A nanobody against PstB 1 of Streptococcus mutans

A tyrosine on one of the target's helices is the landmark of this site, touching two loops of the starting nanobody. A hydrophobic loop and several arginines and lysines lie nearby. The target is phosphate import ATP-binding protein PstB 1 from Streptococcus mutans serotype c. All structures and binding effects here are computed, and none is measured.

Target sequence: MTEPILKVNDLSVYYGKKKALHSVSIDFYPNEITSLIGPSGSGKSTLLRAINRMGDLNPEVTVTGSIIYNGHNIYSRRTDTVELRKEIGMVFQQPNPFPMTIYENVVYGLRLKGVKDKKILDEAVEKSLVGASIWDEVKDRLHDSAIGLSGGQQQRVCIARVLATSPKIILLDEPTSALDPISAGKIEDTLYGLKEKYTMLVVTRSMQQASRISNRTGFFLAGDLVEYGNTKEMFMNPQKQETEDYITGKFG

Starting nanobody: QVQLQESGGGLVQAGGSLRLSCAASERTDNLLHMGWFRQGPGKEREFAAAIFLFPDITYYADSVKGRFTISRDNDKNTVYLQMNSLKPDDTAVYYCAAVPPYLLVPPSSAEGYDYWGQGTQVTVSS

Predicted structure:
């Protein structure tokens, strides 16, 4: 019996008076890909941001409920967000390499941890770029600027940057939506190849992507988690009318 | 918890110069990077400049490149923005901001800057 790595309990998120998530409860499991799907404004990205505590200093954002990680509520007053973010990495919708070399992008988190040994850094760069399926494309140009890469290559370098610090959980916020279809396919293959080593939560509007890569899928609509379960079962036999309507394209 | 306080704003003639300062309440070498954003009248907040933990890496918006210089004094926990050849379009409230460690966000995106100052007004008259 596999225990959840994250337990979300009655989570509500407000932006001012607007309730963006409505008492959402959902568990995430180790070494699986879970996709969060739904239309724009459904709350799926709000959940991802709550897990990384990205709204921590925004006075307009209020969070109630709990998110349990390693037996502790990450919203307790004693949670060290620096330590939390070492373990929970994030890949953003827009490829966002730092204006530095590919090498320096990948090792930046390790340098923040105090790692100075060149041999350790070199090994981490190779391992991380292999894990992100881009090593062979860049191995002879690691000291070139990451900004000069294509968007798809930049996104895989950003994935490698996250992998280098050995996170427990990777959050991906629409990781392919800004990419052409060929580049998007490479990212999907990369995530699929990582699924046994990493726990990944993927926000996507693409049902095809969710169907191809995910172990579990959660459907969000208007701030509610409408349905959550095994991806193949959900797409073949959805239990809720709203889920069926969304999957079949009935309401857009 | 980092508190940021800007200073050095004011009224200046077009073509003139100002130097903004951002004092941090705690050591800045525990931060990923720091930056300056600005918001002109009726405009959205926009990125101006950023400096990474290693001071030889700086990054500028195209609109200020060559005119603005960002720098850091680690001994004083202070970041500076030297603004030269000022234009009326540079009129804005300037905000200092900082990204906590391990939130690996781009320097030009306001999303993920967890620490913000109160802002300092810069007005450039024609």
């Amino acid at each position: 019996m596999t225990e959840p790595i994250l337990k979300v309990n009655d989570l509500s998120v407000y932006y001012g008076k607007k309730k963006a998530l409505h008492s959402v409860s959902i568990d995430f499991y180790p070494n699986e890909i879970t996709s969060l799907i739904g239309p724009s404004g459904s709350g799926k990205s709000t959940l991802l941001r709550a897990i990384n505590r990205m709204g921590d200093l925004n006075p307009e954002v209020t969070v109630t409920g709990s998110i349990i990680y390693n037996g502790h509520n990450i919203y307790s007053r004693r949670t060290d967000t620096v330590e939390l973010r070492k373990e929970i990495g994030m890949v953003f919708q827009q490829p966002n390499p730092f204006p530095m070399t590919i090498y320096e992008n990948v090792v930046y988190g390790l340098r923040l941890k105090g790692v100075k040994d060149k041999k350790i850094l070199d090994e981490a760069v190779e391992k991380s770029l292999v894990g992100a399926s881009i090593w062979d494309e860049v191995k002879d140009r690691l000291h070139d600027s990451a900004i000069g890469l294509s968007g798809g290559q930049q996104q895989r370098v950003c994935i490698a940057r996250v992998l280098a610090t050995s996170p427990k959980i990777i959050l991906l916020d629409e990781p392919t939506s800004a990419l052409d279809p060929i580049s998007a396919g490479k990212i999907e293959d990369t995530l699929y190849g990582l699924k046994e080593k990493y726990t990944m939560l993927v926000v996507t509007r693409s049902m095809q992507q969710a169907s191809r890569i995910s172990n579990r899928t959660g459907f969000f609509l208007a701030g509610d988690l409408v349905e959550y379960g095994n991806t193949k079962e959900m797409f073949m036999n959805p239990q809720k009318q709203e889920t069926e309507d969304y999957i079949t394209g009935k309401f857009g | 918890q980092v508190q940021l306080q800007e200073s050095g704003g004011g009224l200046v003639q077009a073509g003139g110069s100002l130097r903004l300062s951002c004092a941090a309440s705690e050591r800045t070498d525990n931060l990923l990077h720091m930056g300056w954003f600005r918001q002109g009248p009726g405009k959205e907040r926009e990125f101006a400049a950023a400096i990474f933990l290693f001071p030889d890496i700086t990054y500028y918006a195209d609109s200020v490149k060559g005119r603005f210089t960002i720098s850091r004094d680690n001994d004083k926990n202070t970041v500076y923005l030297q603004m030269n050849s000022l234009k009326p379009d540079d009129t804005a409230v300037y905000y200092c901001a900082a990204v906590p460690p391990y939130l690996l966000v781009p320097p030009s995106s306001a999303e993920g800057y967890d620490y913000w100052g109160q802002g300092t007004q810069v007005t450039v008259s024609s």

Numbering is sequential along each chain and follows no antibody scheme. Each variant is compared with its parent, the best design up to that point.

Where Tyr102→Phe and Leu103→Met are made together in CDR3, predicted affinity climbs. Phe102 gives up the tyrosine's hydrogen bonds to the target backbone at Leu112 and Lys113, but still packs against both, along with Val82, Arg85, Lys86 and Gly109. Met103 keeps target Arg85 and also reaches target Met54. This variant alone cannot divide the credit, and both changes carry forward.

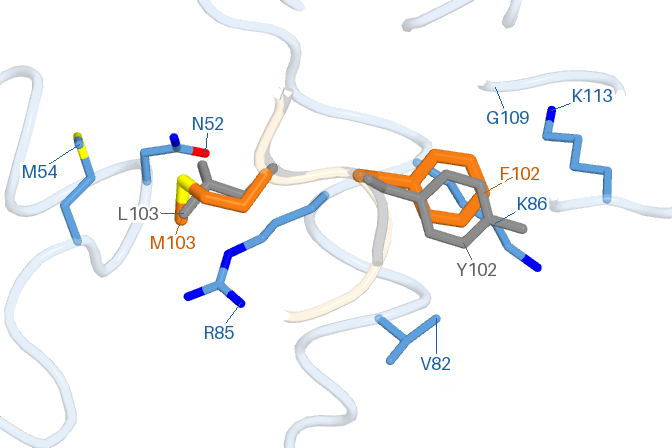
Tyr102→Phe and Leu103→Met near target Met54, Val82, Arg85 and Lys113, with old side chains gray, new ones orange and target residues blue. Dashes in these pictures mark polar contacts in a single prediction; the text goes by what most predictions agree on, which may be fewer bonds.

Phe102→Tyr renders the binder less sticky in the prediction. The hydroxyl's return brings a hydrogen bond to the backbone of target Lys113, but contact with Gly109 goes, and binder Pro55 loses target Met100 and Glu104. The bond may not repay the cost of placing a polar group here. Phe102 stays.

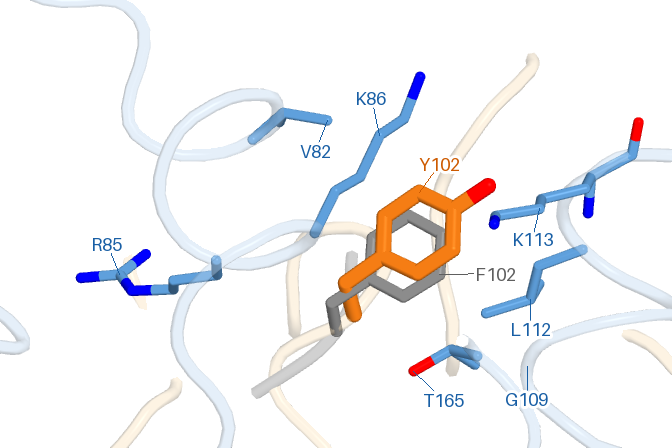
Phe102→Tyr among target Val82, Arg85, Gly109 and Lys113.

The binder with Leu53→Pro and Phe54→Asn in CDR2 is a weaker predicted hit than the parent, with no reliable pose. In the parent, Leu53 forms a backbone hydrogen bond to target Tyr108, and Phe54 lies against target Arg111. Proline restricts the backbone and asparagine removes the ring, so either could be responsible. Neither is kept.

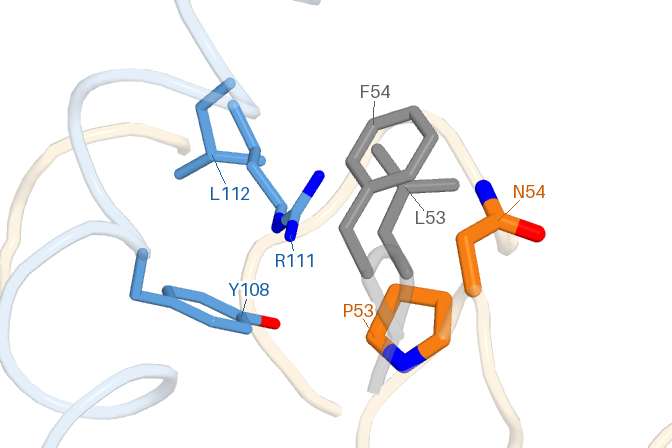
Leu53→Pro and Phe54→Asn beside target Tyr108, Arg111 and Leu112.

With Pro55→Asp, modelled affinity slips. The proline rests on target Met100 and Glu104, whereas aspartate finds no lasting contact, and binder Leu53 loses its bond to Tyr108. A looser loop and repulsion from Glu104 are both plausible causes. Pro55 remains.

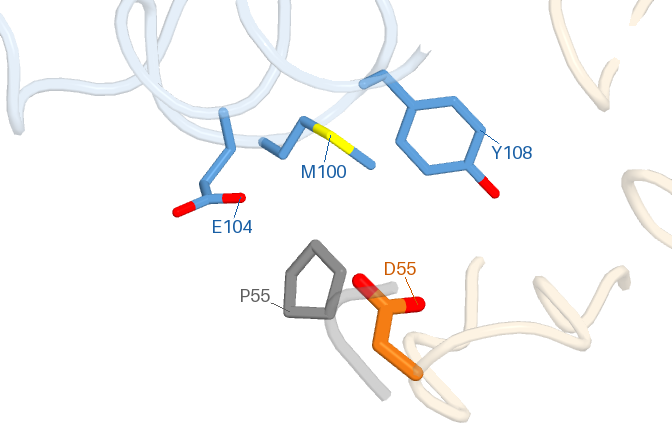
Pro55→Asp near target Met100, Glu104 and Tyr108.

Phe102→Asp is predicted to make the binder far less sticky, and no dependable pose emerges. Target Arg85, Lys86 and Lys113 might seem to invite an acid, but the ring probably uses their hydrocarbon stems, together with Val82 and Leu112, as a nonpolar cradle. The change is dropped.

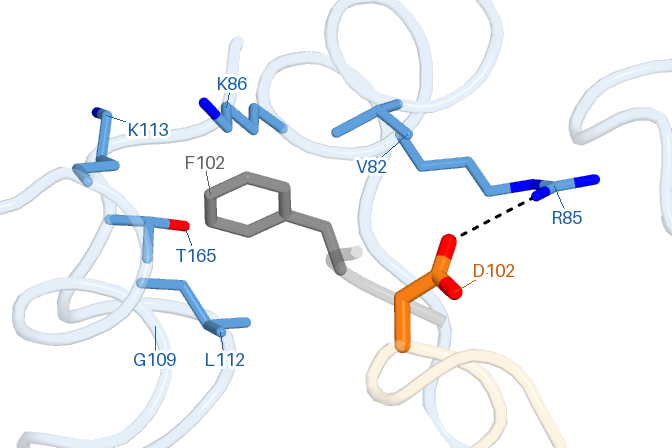
Phe102→Asp among target Arg85, Lys86, Leu112 and Lys113.

The binder carrying Pro101→Val and Pro107→Ala is a much weaker computed hit, and its placement is uncertain. In the parent, Pro101 touches target Val82 and Pro107 only grazes Pro99. Such modest contacts hardly explain the loss, so one or both prolines may hold CDR3 in shape. Both stay.

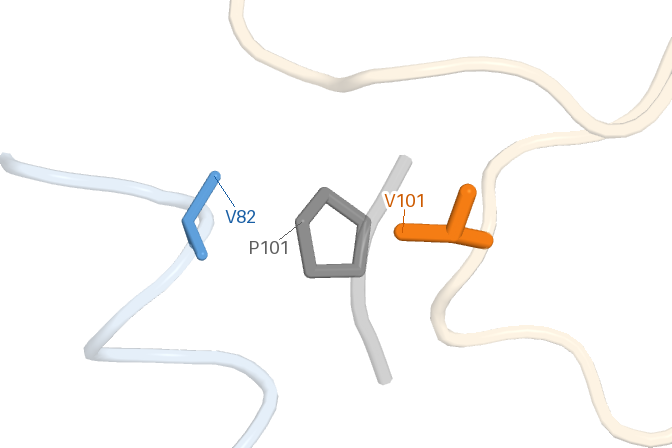
Pro101→Val beside target Val82.

When Phe102→Leu is made, expected affinity falls, again without a trustworthy pose. Leucine is hydrophobic but smaller and branched, and it may not span the space from target Val82 to Lys113 as a flat ring does. The parent stands.

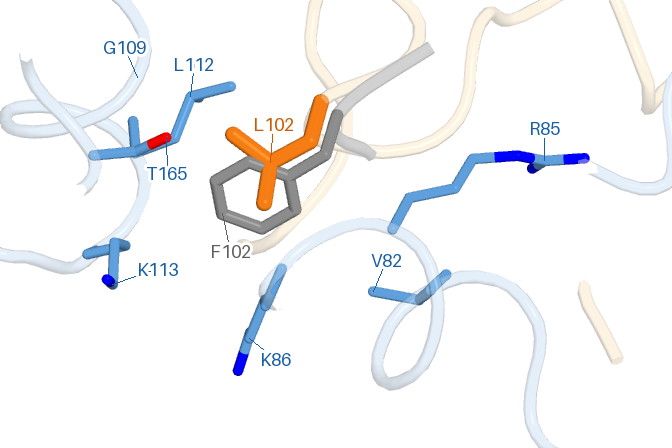
Phe102→Leu among target Val82, Gly109, Leu112 and Lys113.

Glu111→Gln in CDR3 leaves the binder less sticky in the model. Glutamate forms a salt bridge with target Arg49 and packs against Met54, while glutamine only brushes them. The two side chains are nearly the same size, which points to the charge as what matters. Glu111 is retained.

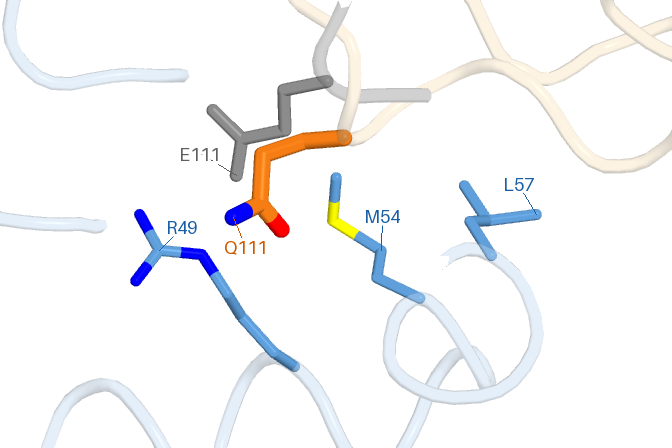
Glu111→Gln near target Arg49, Met54 and Leu57.

With Phe102→Pro, the binder is a far weaker predicted hit and cannot be placed with confidence. Proline lacks the ring's reach toward target Leu112 and Lys113, and next to binder Pro101 it may also distort the loop. It is not adopted.

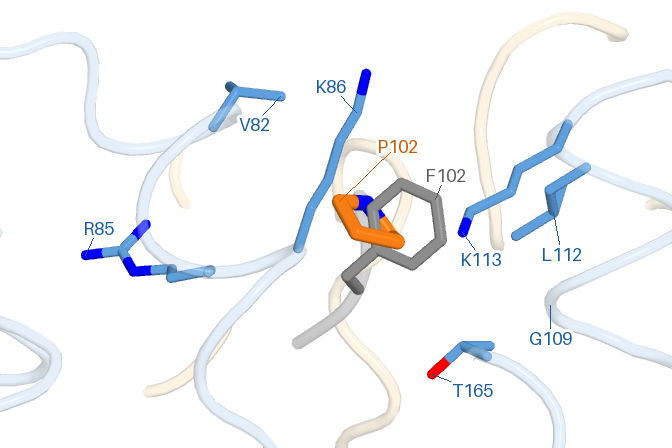
Phe102→Pro among target Val82, Arg85, Leu112 and Lys113.

Where Val105→Tyr is made in CDR3, computed affinity slips. Tyrosine keeps the valine's contact with target Phe92 and adds target Met54, but the salt bridge from binder Asp114 to Arg85 disappears. The larger side chain may nudge the loop out of position. Val105 stays.

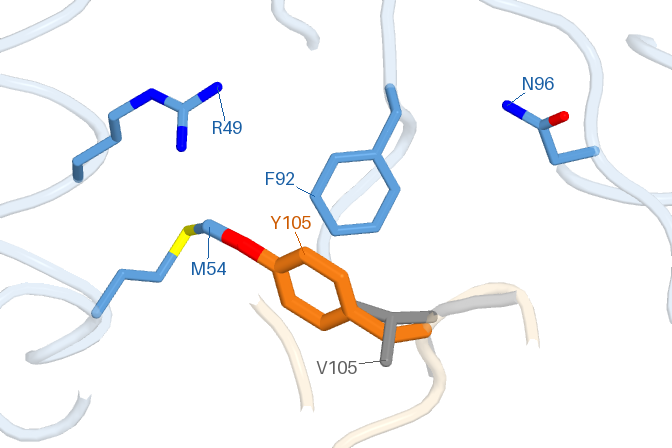
Val105→Tyr near target Arg49, Met54, Phe92 and Asn96.

Ile57→Leu in CDR2 is predicted to render the binder less sticky. Leucine touches target Pro99 as well as Met100, but binder Leu53 loses its bond to Tyr108 and Pro55 loses target Glu104. The extra contact seems to come at the expense of how the loop sits, and the change is set aside.

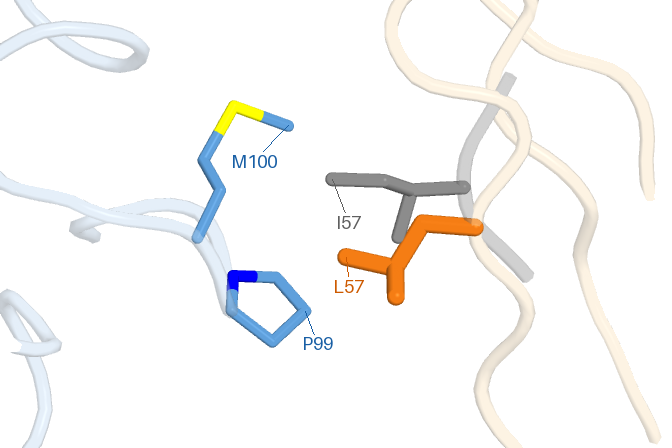
Ile57→Leu beside target Pro99 and Met100.

The binder with Leu104→Phe in CDR3 is a stronger predicted hit than the parent. The backbone hydrogen bond to target Asn96 and the packing on Phe98 and Arg161 persist, and the ring extends to Gly109, Val162 and Thr165, apparently filling room that leucine leaves empty. Binder Phe54 gains packing and a backbone bond with Tyr108, while binder Leu32 trades target Leu112 for Phe98. This variant becomes the parent.

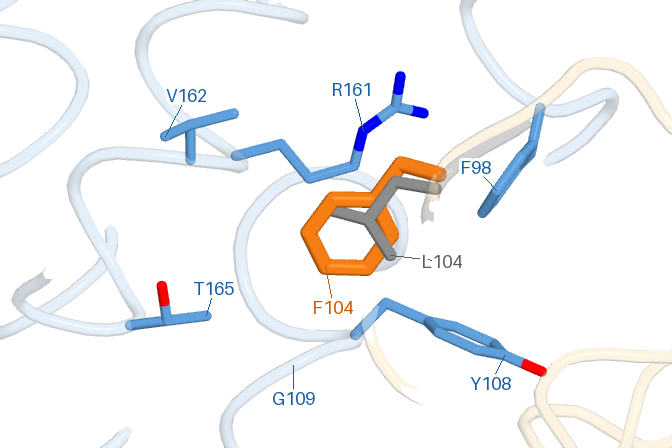
Leu104→Phe among target Phe98, Gly109, Arg161, Val162 and Thr165.

With Ile57→Ser, modelled affinity climbs. Isoleucine packs on target Met100, whereas serine scarcely reaches it or Pro99, and binder Tyr115 picks up target Leu57. The local contacts do not explain the gain, though together with the leucine result it suggests that bulk here crowds CDR2. Ser57 carries forward.

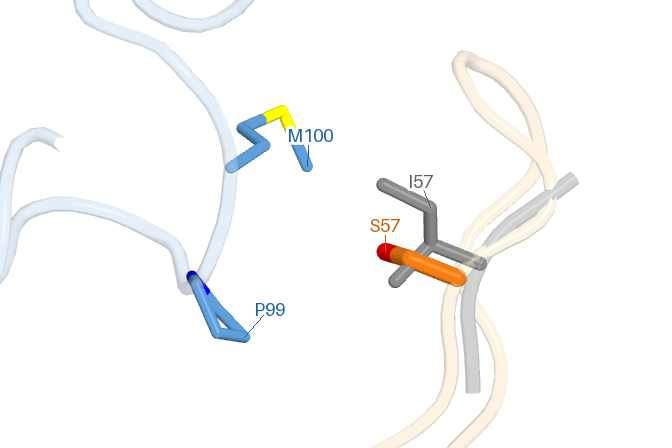
Ile57→Ser beside target Pro99 and Met100.

Phe54→Leu makes the binder about as sticky as the parent in the prediction. Leucine keeps the backbone bond to target Tyr108 and the same packing on Tyr108, Arg111 and Leu112, so an aromatic ring appears unnecessary here. With no clear gain, Phe54 stays.

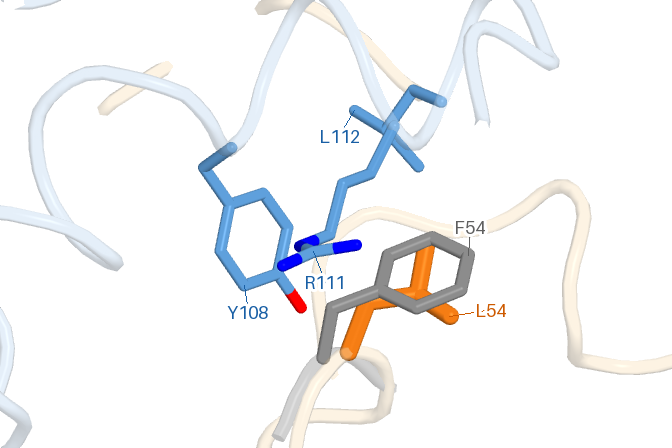
Phe54→Leu beside target Tyr108, Arg111 and Leu112.

The binder with Phe104→Ser is a far weaker computed hit. The bond to target Asn96 and the packing on Phe98 and Thr165 vanish, leaving only glancing contact with Phe92 and Arg161. Binder Phe54 also loses its bond to Tyr108, and Tyr115 its contact with target Leu57. Serine presumably leaves the pocket unfilled, and Phe104 is kept.

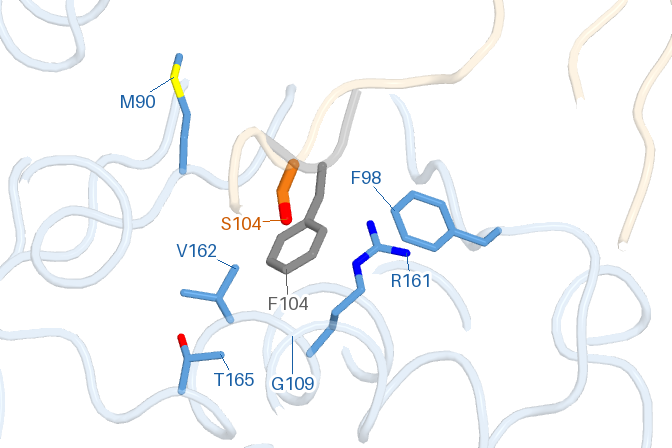
Phe104→Ser among target Phe98, Arg161, Val162 and Thr165.

Where Asp114→Glu is made in CDR3, predicted affinity climbs. Both acids form a salt bridge with target Arg85 and pack against target Leu57. Binder Phe104 gains contact with Gly109 relative to the parent, while Tyr115 loses that leucine. The longer side chain may make the bridge with less strain, although the contacts do not settle this. Glu114 is kept.

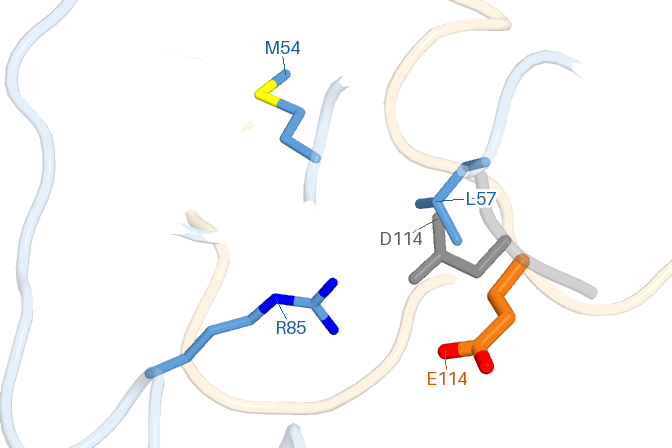
Asp114→Glu near target Met54, Leu57 and Arg85.

This last variant is the best overall, combining Ile57→Ser, Tyr102→Phe, Leu103→Met, Leu104→Phe and Asp114→Glu. It is predicted to bind far better than the start, with a confidently modelled interface.

Final nanobody: QVQLQESGGGLVQAGGSLRLSCAASERTDNLLHMGWFRQGPGKEREFAAAIFLFPDSTYYADSVKGRFTISRDNDKNTVYLQMNSLKPDDTAVYYCAAVPPFMFVPPSSAEGYEYWGQGTQVTVSS

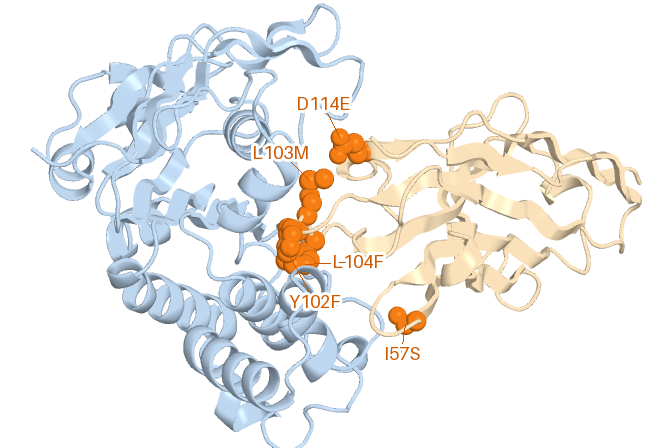
The final complex, with the target pale blue, the binder pale orange and side chains that differ from the start as orange spheres.

The predictions favor two phenylalanines in CDR3: one at binder position 102, cradled between target Val82, Arg85, Leu112 and Lys113, and one at 104, against Phe98, Arg161 and Thr165. They also favor acids facing the target's arginines, with binder Glu111 at Arg49 and glutamate over aspartate at 114 for Arg85. Around target Tyr108, the modelled interface relies on backbone bonds from binder Leu32 and Leu53, with phenylalanine or leucine at 54 and proline at 55. Binder Phe52 covers the target's Phe98 to Met100 loop, and a small serine suits position 57.

The predictions argue against tyrosine, leucine, aspartate or proline at binder position 102, serine at 104, an acid at 55, tyrosine at 105, a neutral amide at 111, and replacing Pro101 and Pro107 together. An added contact or hydrogen bond is not favored when established contacts elsewhere are lost with it.